The problem at this site is how to cover an exposed β-strand edge and a greasy patch while satisfying the charges around them. The strand offers backbone hydrogen bonds, the patch offers leucine, valine and phenylalanine side chains, and arginines and acidic residues line the rim.

The target is a sugar 3,4-ketoisomerase from Methylobacterium, possibly just one domain of it: MEAMRGAALLGPNVNVDPRGRLVAFEAFDNLPFVPQRVFVMEVDDATVTRGGHANSCDEVIVALRGAATIALDNGEETATVRLNGDHAPLWISAGILIRLENFEAGTLLLVCASERYGDTRHYAQPQKALITGEAAIGGRDR

The starting design is a 65-residue minibinder: MSLWEVMREVAEIMIRAKNAESEEELDENIDALGDVAYENPGFEIDIDVEMRGDRLKIEVEAERR

Structure prediction before any mutation:
């Protein structure tokens, strides 16, 4: 489901069984990029915000626990997406300005990125020239 | 093993560690995180464990070398 040009919810949702085991789902088998970096962000304080920049890489974000609002700006429009307990993964193209806010306390976000940290540039404004409506390079359609 | 598969295992271990009911169970899961890093030398895996007040914080990041 498209949130804006350059960002979309992937389906189906990631499932977490009662033991905390992540069940693989088709979206991760069909990521629109080959992941180069993956990290888990833990947010203890519900009043913080994160992000506030656009990246040179694509990302996919899923909430493993808790919830967060992802504010998006592609330079032409803005939108928000709520990531929560249904574990819907969100794809974000390079060039989209993102801000993460309105966290539930104790939220865990898993983030997959298409570039290593050292290769990634950060921008204070959306980078329209980097934004694609779909992954331009392999992975999504197999 | 793909980077996703490695980080799925890491995330599962992190959840178990944060739900640990004893110091022994916690230590076992922290050791398991280290084992994942050791067993997957094709990835640069950074594990940071610290106490923030009374609260345990675990952060993990993995990159393809």
């Amino acid at each position: 489901m498209e949130a804006m040009r350059g960002a979309a919810l992937l389906g189906p949702n990631v499932n977490v069984d009662p033991r905390g085991r992540l069940v693989a789902f088709e979206a991760f088998d069909n990521l629109p990029f080959v992941p180069q970096r993956v990290f888990v962000m833990e947010v203890d304080d519900a009043t913080v915000t994160r992000g506030g920049h656009a990246n040179s890489c694509d990302e996919v974000i899923v909430a493993l626990r808790g919830a967060a609002t992802i504010a998006l700006d592609n330079g032409e429009e803005t939108a928000t997406v709520r990531l929560n307990g249904d574990h819907a993964p969100l794809w974000i193209s390079a060039g989209i300005l993102i801000r993460l806010e309105n966290f539930e306390a104790g939220t865990l976000l898993l983030v997959c990125a298409s570039e290593r940290y050292g290769d990634t540039r950060h921008y204070a404004q959306p980078q329209k020239a980097l934004i694609t409506g779909e992954a331009a390079i392999g992975g999504r359609d197999r | 093993m793909s980077l996703w598969e490695v980080m799925r295992e890491v995330a599962e271990i992190m959840i178990r560690a944060k739900n640990a009911e004893s110091e022994e169970e916690l230590d076992e899961n922290i050791d398991a995180l280290g084992d994942v890093a050791y067993e997957n030398p094709g990835f640069e895996i950074d594990i940071d464990v610290e106490m923030r007040g009374d609260r345990l914080k675990i952060e993990v990041e993995a990159e393809r070398r």

The binder lays its first helix over the patch and pairs its second strand with the target's Gln36 to Val40. All structures and binding effects here come from computation, not experiment. Every replacement is in the binder, and each variant is compared with the baseline, the best design up to that point.

## Variant 1

Lys18Arg, Glu44Asp and Arg64Pro come together. Helix residue Lys18 forms a salt bridge with target Glu42, Glu44 grazes target Arg116, and Arg64 makes backbone hydrogen bonds to target Gln36 and Arg116.

The variant ranks better and becomes the baseline. Arg18 bridges both Glu42 and Asp44 of the target, despite lying near the target's positive Arg65. Pro64, lacking a backbone NH, merely packs against Gln36 but keeps the Arg116 bond, while the binder's Asp44 has no steady contact. Binder Asn19 gains a hydrogen bond to target Arg65, and binder Glu63 loses its bridge to target Arg37. Arginine's broader reach plausibly helps, though no replacement is isolated.

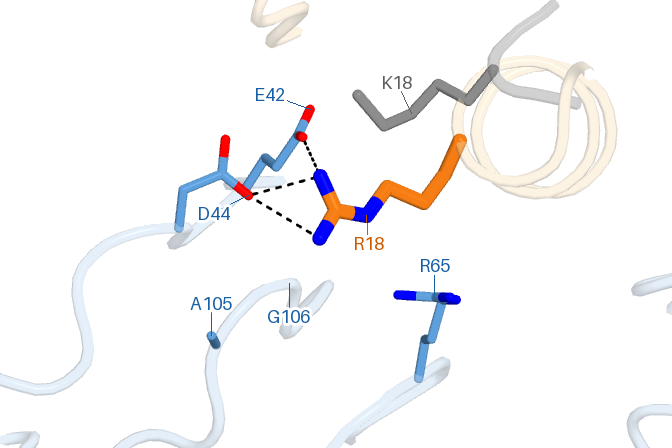
Lys18Arg beside target Glu42, Asp44 and Arg65, with the old side chain gray, the new one orange and target residues blue. The close-ups each come from a single predicted structure, whose polar contacts are dashed; the text goes by what most predictions agree on, which may be fewer bonds.

## Variant 2

Next are Trp4Phe, Arg55Lys and Glu63Gln. Trp4 covers target Phe25, Phe28, Leu110 and Cys112. Arg55 pairs with target Glu42 and Asp44, and Glu63 with target Arg116.

This is a poorer predicted binder, with no reliable placement on the target. Neutralizing Glu63 or shortening Arg55 could weaken the charge pairing, but the three effects cannot be separated.

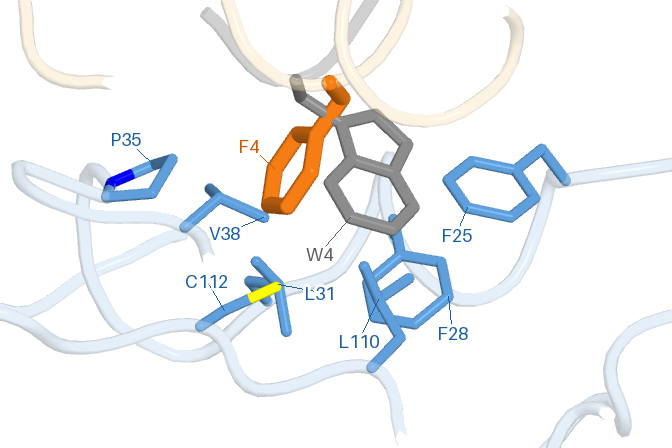
Trp4Phe among target Phe25, Phe28, Leu110 and Cys112.

## Variant 3

Arg8Tyr and Ala11Glu alter the helix, where Arg8 rests on target Phe25 and Ala11 only brushes target Leu64 and Leu110.

The pair ranks far worse, and its pose is uncertain. Burying a carboxylate among leucines is a likely cost, though the tyrosine may contribute.

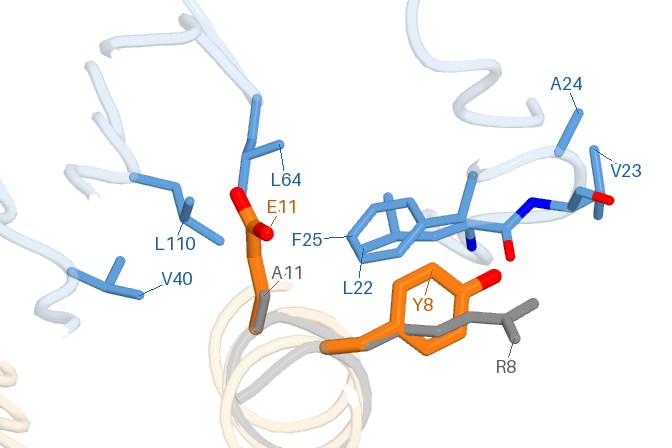
Arg8Tyr and Ala11Glu overlaid on the baseline pose, near target Phe25, Leu64 and Leu110.

## Variant 4

Arg8Gln changes the residue against target Phe25. Glu61Gln changes a strand residue that lies on target Phe39 and forms a salt bridge with target Arg37.

The result ranks worse and cannot be placed with confidence. Glutamine keeps glutamate's shape without its charge, so losing the bridge is one possible cause.

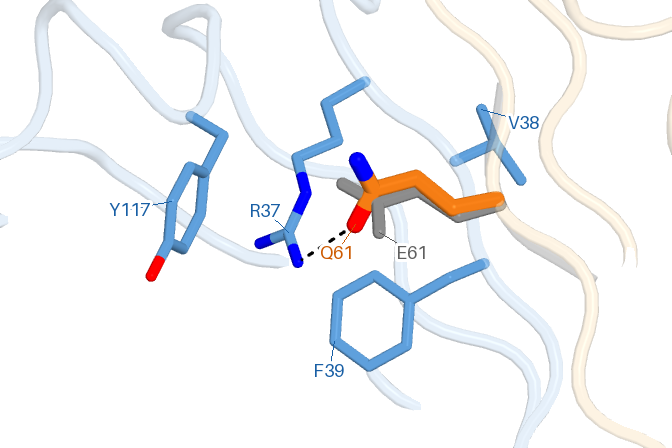
Glu61Gln beside target Arg37 and Phe39.

## Variant 5

This one combines Leu3Gln, Asn19His and Glu61Arg. Leu3 packs against target Gln36, Arg37 and Val38, Asn19 hydrogen-bonds to target Arg65, and Glu61 pairs with target Arg37.

Predicted binding is much poorer, and no clear pose emerges. Arg61 would face a like charge, and Gln3 would make a hydrophobic contact polar.

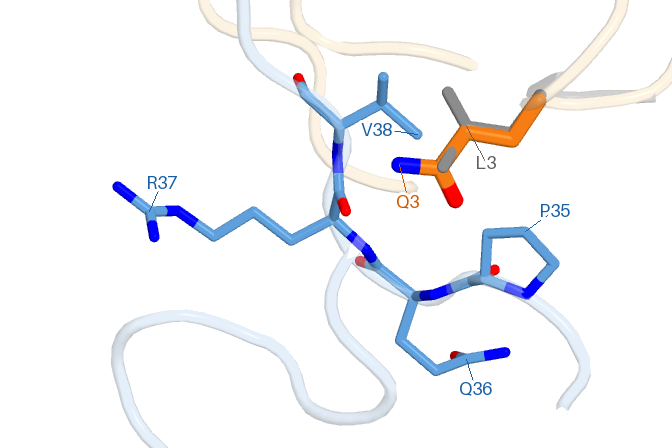
Leu3Gln overlaid on the baseline pose, near target Gln36, Arg37 and Val38.

## Variant 6

Glu12His, Glu61Arg and Glu63Leu replace three acids, which contact target Leu22, Arg37 and Arg116, respectively.

The variant ranks far worse, leaving the binding mode unresolved. Stripping negative charge from beside two target arginines probably hurts, especially with another arginine added.

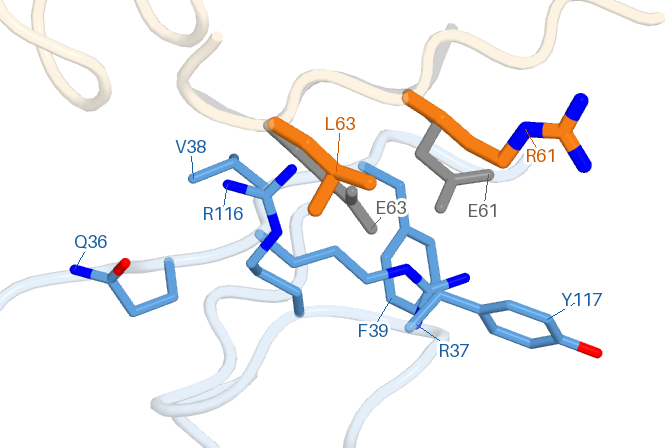
Glu63Leu and Glu61Arg overlaid on the baseline pose, near target Arg37 and Arg116.

## Variant 7

Here the replacements are Ile15Ala, Arg16Gly and Glu61Leu. Ile15 sits on target Gly20 and Leu64, Arg16 hardly reaches target Arg19, and Glu61 bridges to target Arg37.

A much poorer predicted binder results, without a dependable pose. Lost packing, a helix loosened by glycine and the missing salt bridge could all contribute.

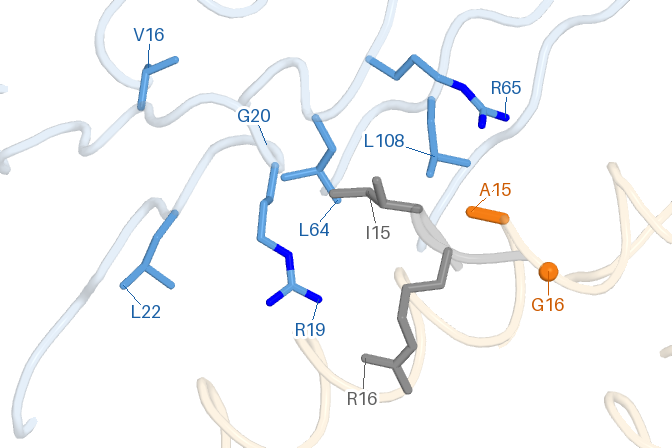
Ile15Ala and Arg16Gly near target Arg19, Gly20 and Leu64.

## Variant 8

Leu3Phe stands alone, at the helix position lying against target Gln36, Arg37 and Val38.

It ranks far worse, and the model cannot settle on a placement. Both residues are hydrophobic, so the rigid ring presumably fits poorly against the strand.

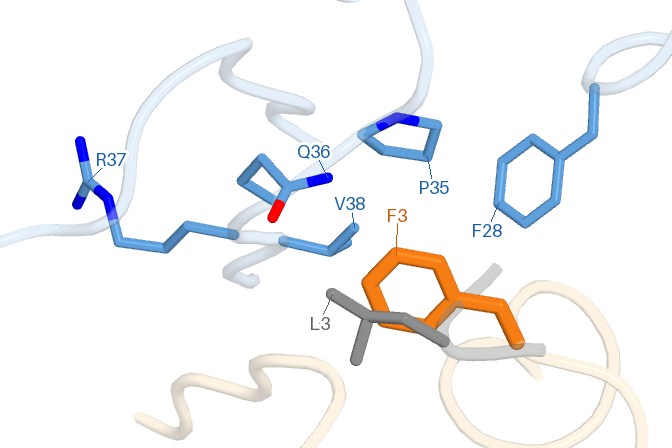
Leu3Phe beside target Gln36, Arg37 and Val38.

## Variant 9

Ala62Gly removes a methyl group from a strand residue whose backbone hydrogen-bonds to target Val38.

This ranks better and is carried forward. Gly62 makes the same bond, so the contacts do not explain the gain. The strand may simply settle more closely.

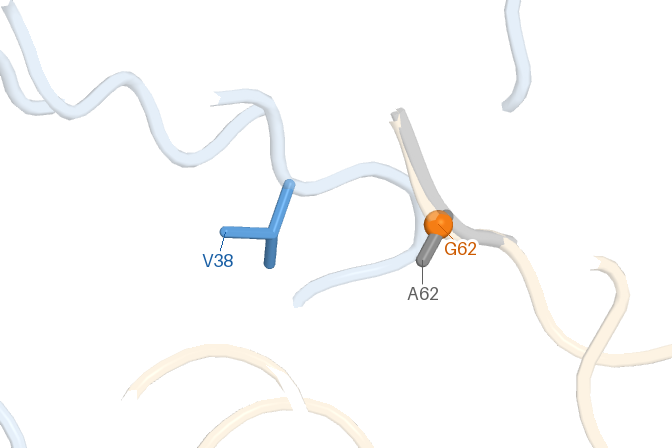
Ala62Gly opposite target Val38.

## Variant 10

Arg8Tyr returns with Glu61Tyr and Glu63Gln. Arg8 now hydrogen-bonds to the backbone of target Leu22 as well as touching Phe25. Both glutamates lie against target Arg37, with Glu61 forming a salt bridge.

The combination ranks far worse, with no trustworthy pose. It removes two acids from a basic surface and probably sacrifices the Leu22 bond too.

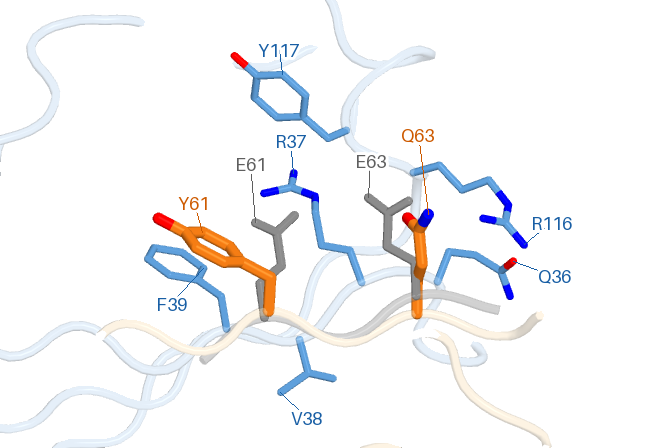
Glu63Gln and Glu61Tyr near target Arg37, Phe39 and Arg116.

## Variant 11

Lys57Ser and Glu59Tyr lie along the pairing strand, where Lys57 contacts target Glu42 and Glu59 contacts target Met41.

The variant is a better predicted binder and takes over as baseline. Tyr59 packs against target Phe39 and Met41 and hydrogen-bonds to Arg37, while Ser57 only skims target Glu42 and Asp44. The helix also gains contacts with target Val40 and Leu108. A ring with a polar tip seems suited to this mixed surface, though the serine may share the credit.

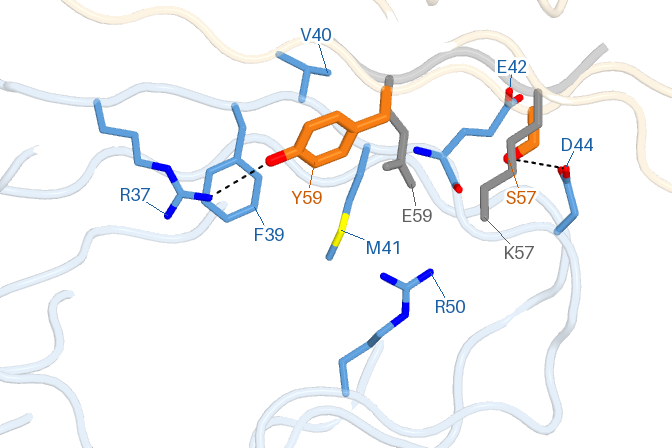
Glu59Tyr and Lys57Ser near target Arg37, Phe39, Met41 and Glu42.

## Variant 12

Met7Ile, Glu12Tyr and Arg18Tyr span the helix. Met7 rests on target Val38, Glu12 hydrogen-bonds to the backbone of target Leu22, and Arg18 bridges target Glu42 and Asp44.

Together they rank far worse, and the pose becomes doubtful. Tyrosine cannot replace those salt bridges, and β-branched isoleucine may suit the helix less well.

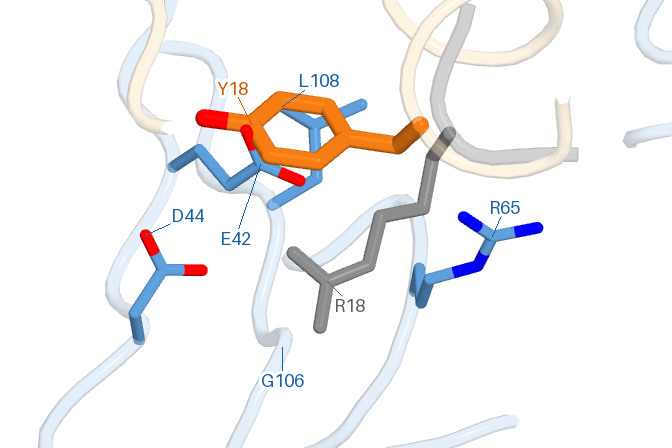
Arg18Tyr overlaid on the baseline pose, near target Glu42, Asp44 and Arg65.

## Variant 13

Arg18Leu, Tyr59Leu and Val60Leu introduce three leucines. Arg18 pairs with target Glu42 and Asp44, Tyr59 contacts target Arg37, Phe39 and Met41, and Val60 shares backbone hydrogen bonding with target Val40.

This is a far poorer predicted binder, with no convincing placement. Leucine supplies neither charge nor hydroxyl and favors strands less than valine does, any of which might matter.

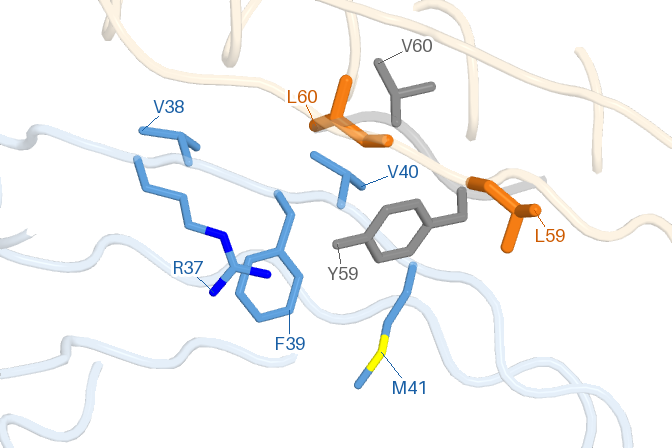
Tyr59Leu and Val60Leu overlaid on the baseline pose, near target Arg37, Phe39, Val40 and Met41.

## Variant 14

Arg65Phe changes the binder's last residue, which has only a glancing contact with target Arg116.

It ranks far worse and yields no reliable pose. So slight a contact does not account for the drop.

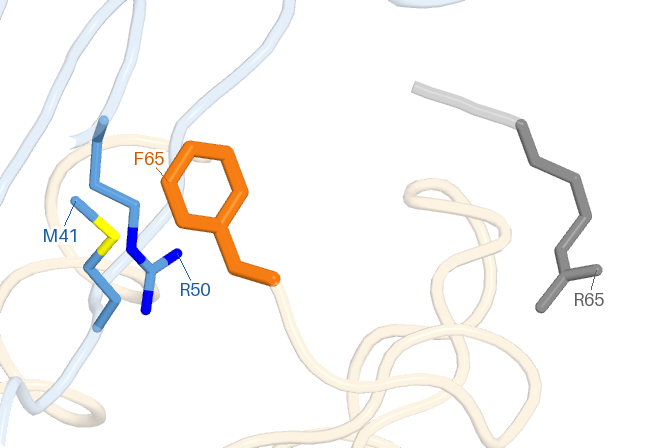
The binder's Arg65Phe overlaid on the baseline pose, with target Met41 and Arg50.

## Variant 15

Ala11Leu enlarges a helix residue that now packs against target Val40.

The variant ranks far worse, and its position on the target is unclear. Since the glutamate-containing variant also fared badly, space is probably the limit here, even for a hydrophobic side chain.

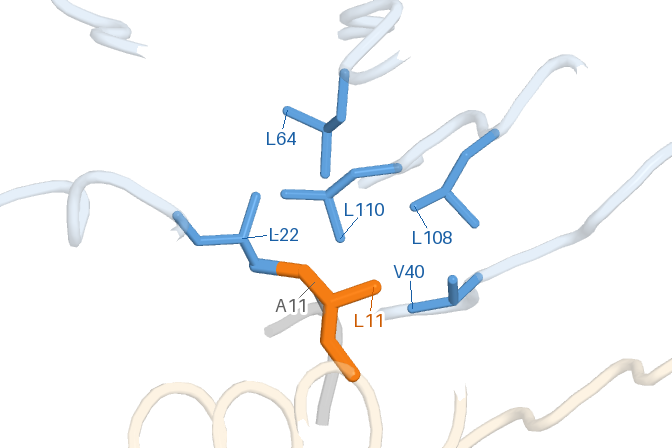
Ala11Leu among target Leu22, Val40, Leu64 and Leu110.

## Variant 16

Ala11Leu is joined by Glu12Thr and Glu61Asp. The original residues contact target Val40, the Leu22 backbone and Arg37, respectively.

Predicted binding is again much poorer, with the pose unresolved. Leu11 alone suffices for a large drop, so this says little about the shorter acid at 61.

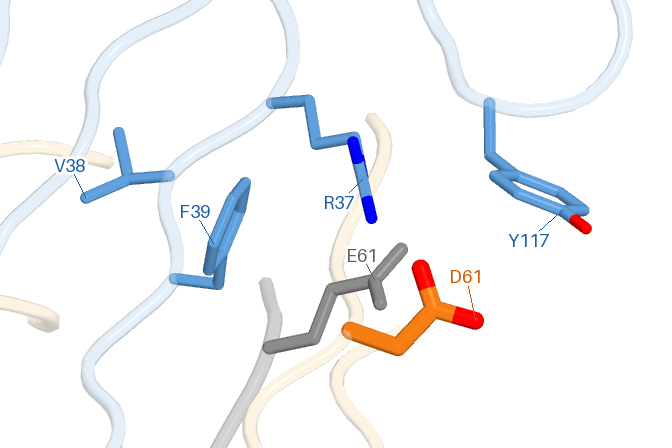
Glu61Asp overlaid on the baseline pose, near target Arg37 and Phe39.

## Variant 17

Arg8Met and Glu12Thr replace two residues that hydrogen-bond to the backbone of target Leu22, while Glu61Tyr replaces a salt-bridge partner of target Arg37.

The set ranks far worse and finds no firm placement. Losing several polar anchors at once is a reasonable explanation.

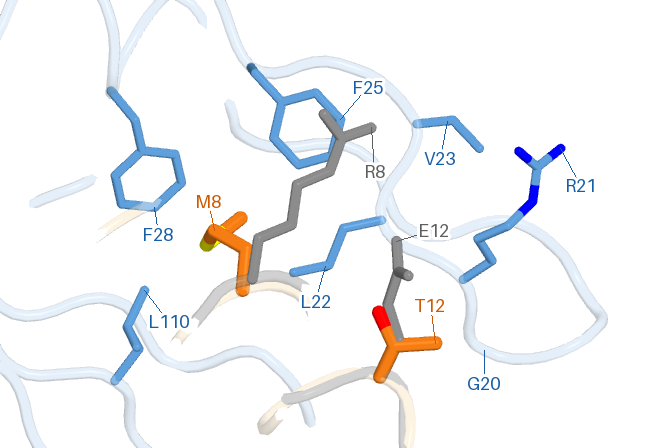
Arg8Met and Glu12Thr near target Arg21, Leu22 and Phe25.

## Variant 18

Trp4Leu shrinks the side chain covering target Phe25, Phe28, Leu110 and Cys112.

It ranks better and is kept. Leu4 retains only the Phe28 contact. Binder Ile15 gains target Val16, while binder Met14 loses target Leu108. The contacts offer no clear explanation, though the helix may seat more easily. The poorer ranking with Phe4 involved two other replacements, so it need not conflict.

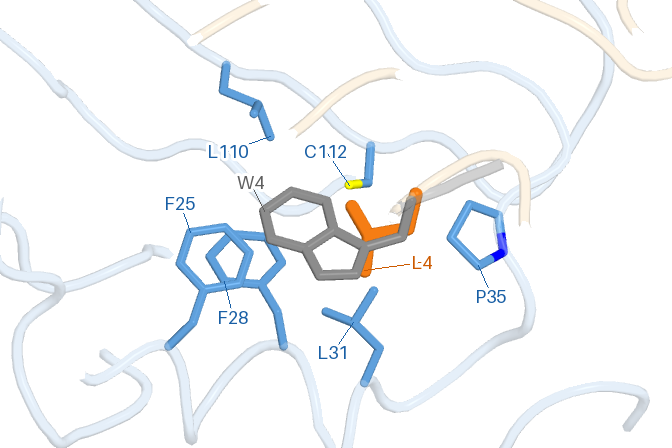
Trp4Leu near target Phe25, Phe28, Leu110 and Cys112.

## What the predictions favor

The best design carries Trp4Leu, Lys18Arg, Glu44Asp, Lys57Ser, Glu59Tyr, Ala62Gly and Arg64Pro. It ranks far better than the start and has a confidently predicted interface.

Its sequence is: MSLLEVMREVAEIMIRARNAESEEELDENIDALGDVAYENPGFDIDIDVEMRGDRLSIYVEGEPR

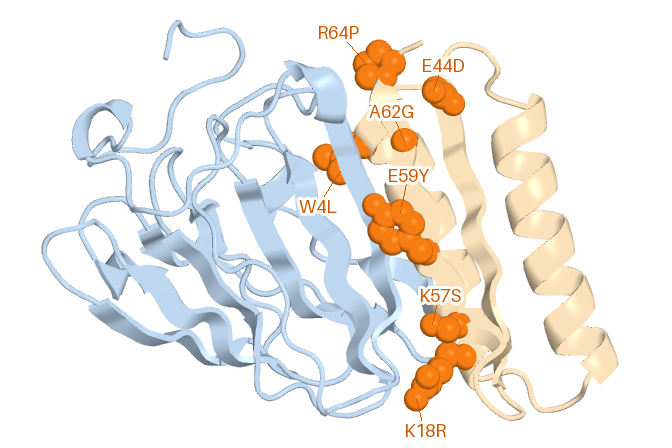
The final complex, with the target pale blue, the binder pale orange and side chains that differ from the start as orange spheres.

On the binder's helix, the predictions favor modest hydrophobic side chains: leucine at 3 and 4, alanine at 11, and Met7, Met14 and Ile15 over the patch around target Val38, Val40 and Leu108. Binder Arg8 and Glu12 hydrogen-bond to the target's Leu22 backbone, and binder Arg18 meets target Glu42 and Asp44.

On the strand, they favor backbone pairing from binder Ile58, Val60 and Gly62 to target Glu42, Val40 and Val38. Tyrosine at 59 covers target Phe39 and Met41, and glutamates at 61 and 63 face target Arg37 and Arg116. Every variant replacing either glutamate ranks worse, though always with other changes present.

The clearest things to avoid, each tested alone, are phenylalanine at binder position 3 or 65 and leucine at 11. Overall, the predictions reward paired backbone, matched rim charges and a helix without excess bulk.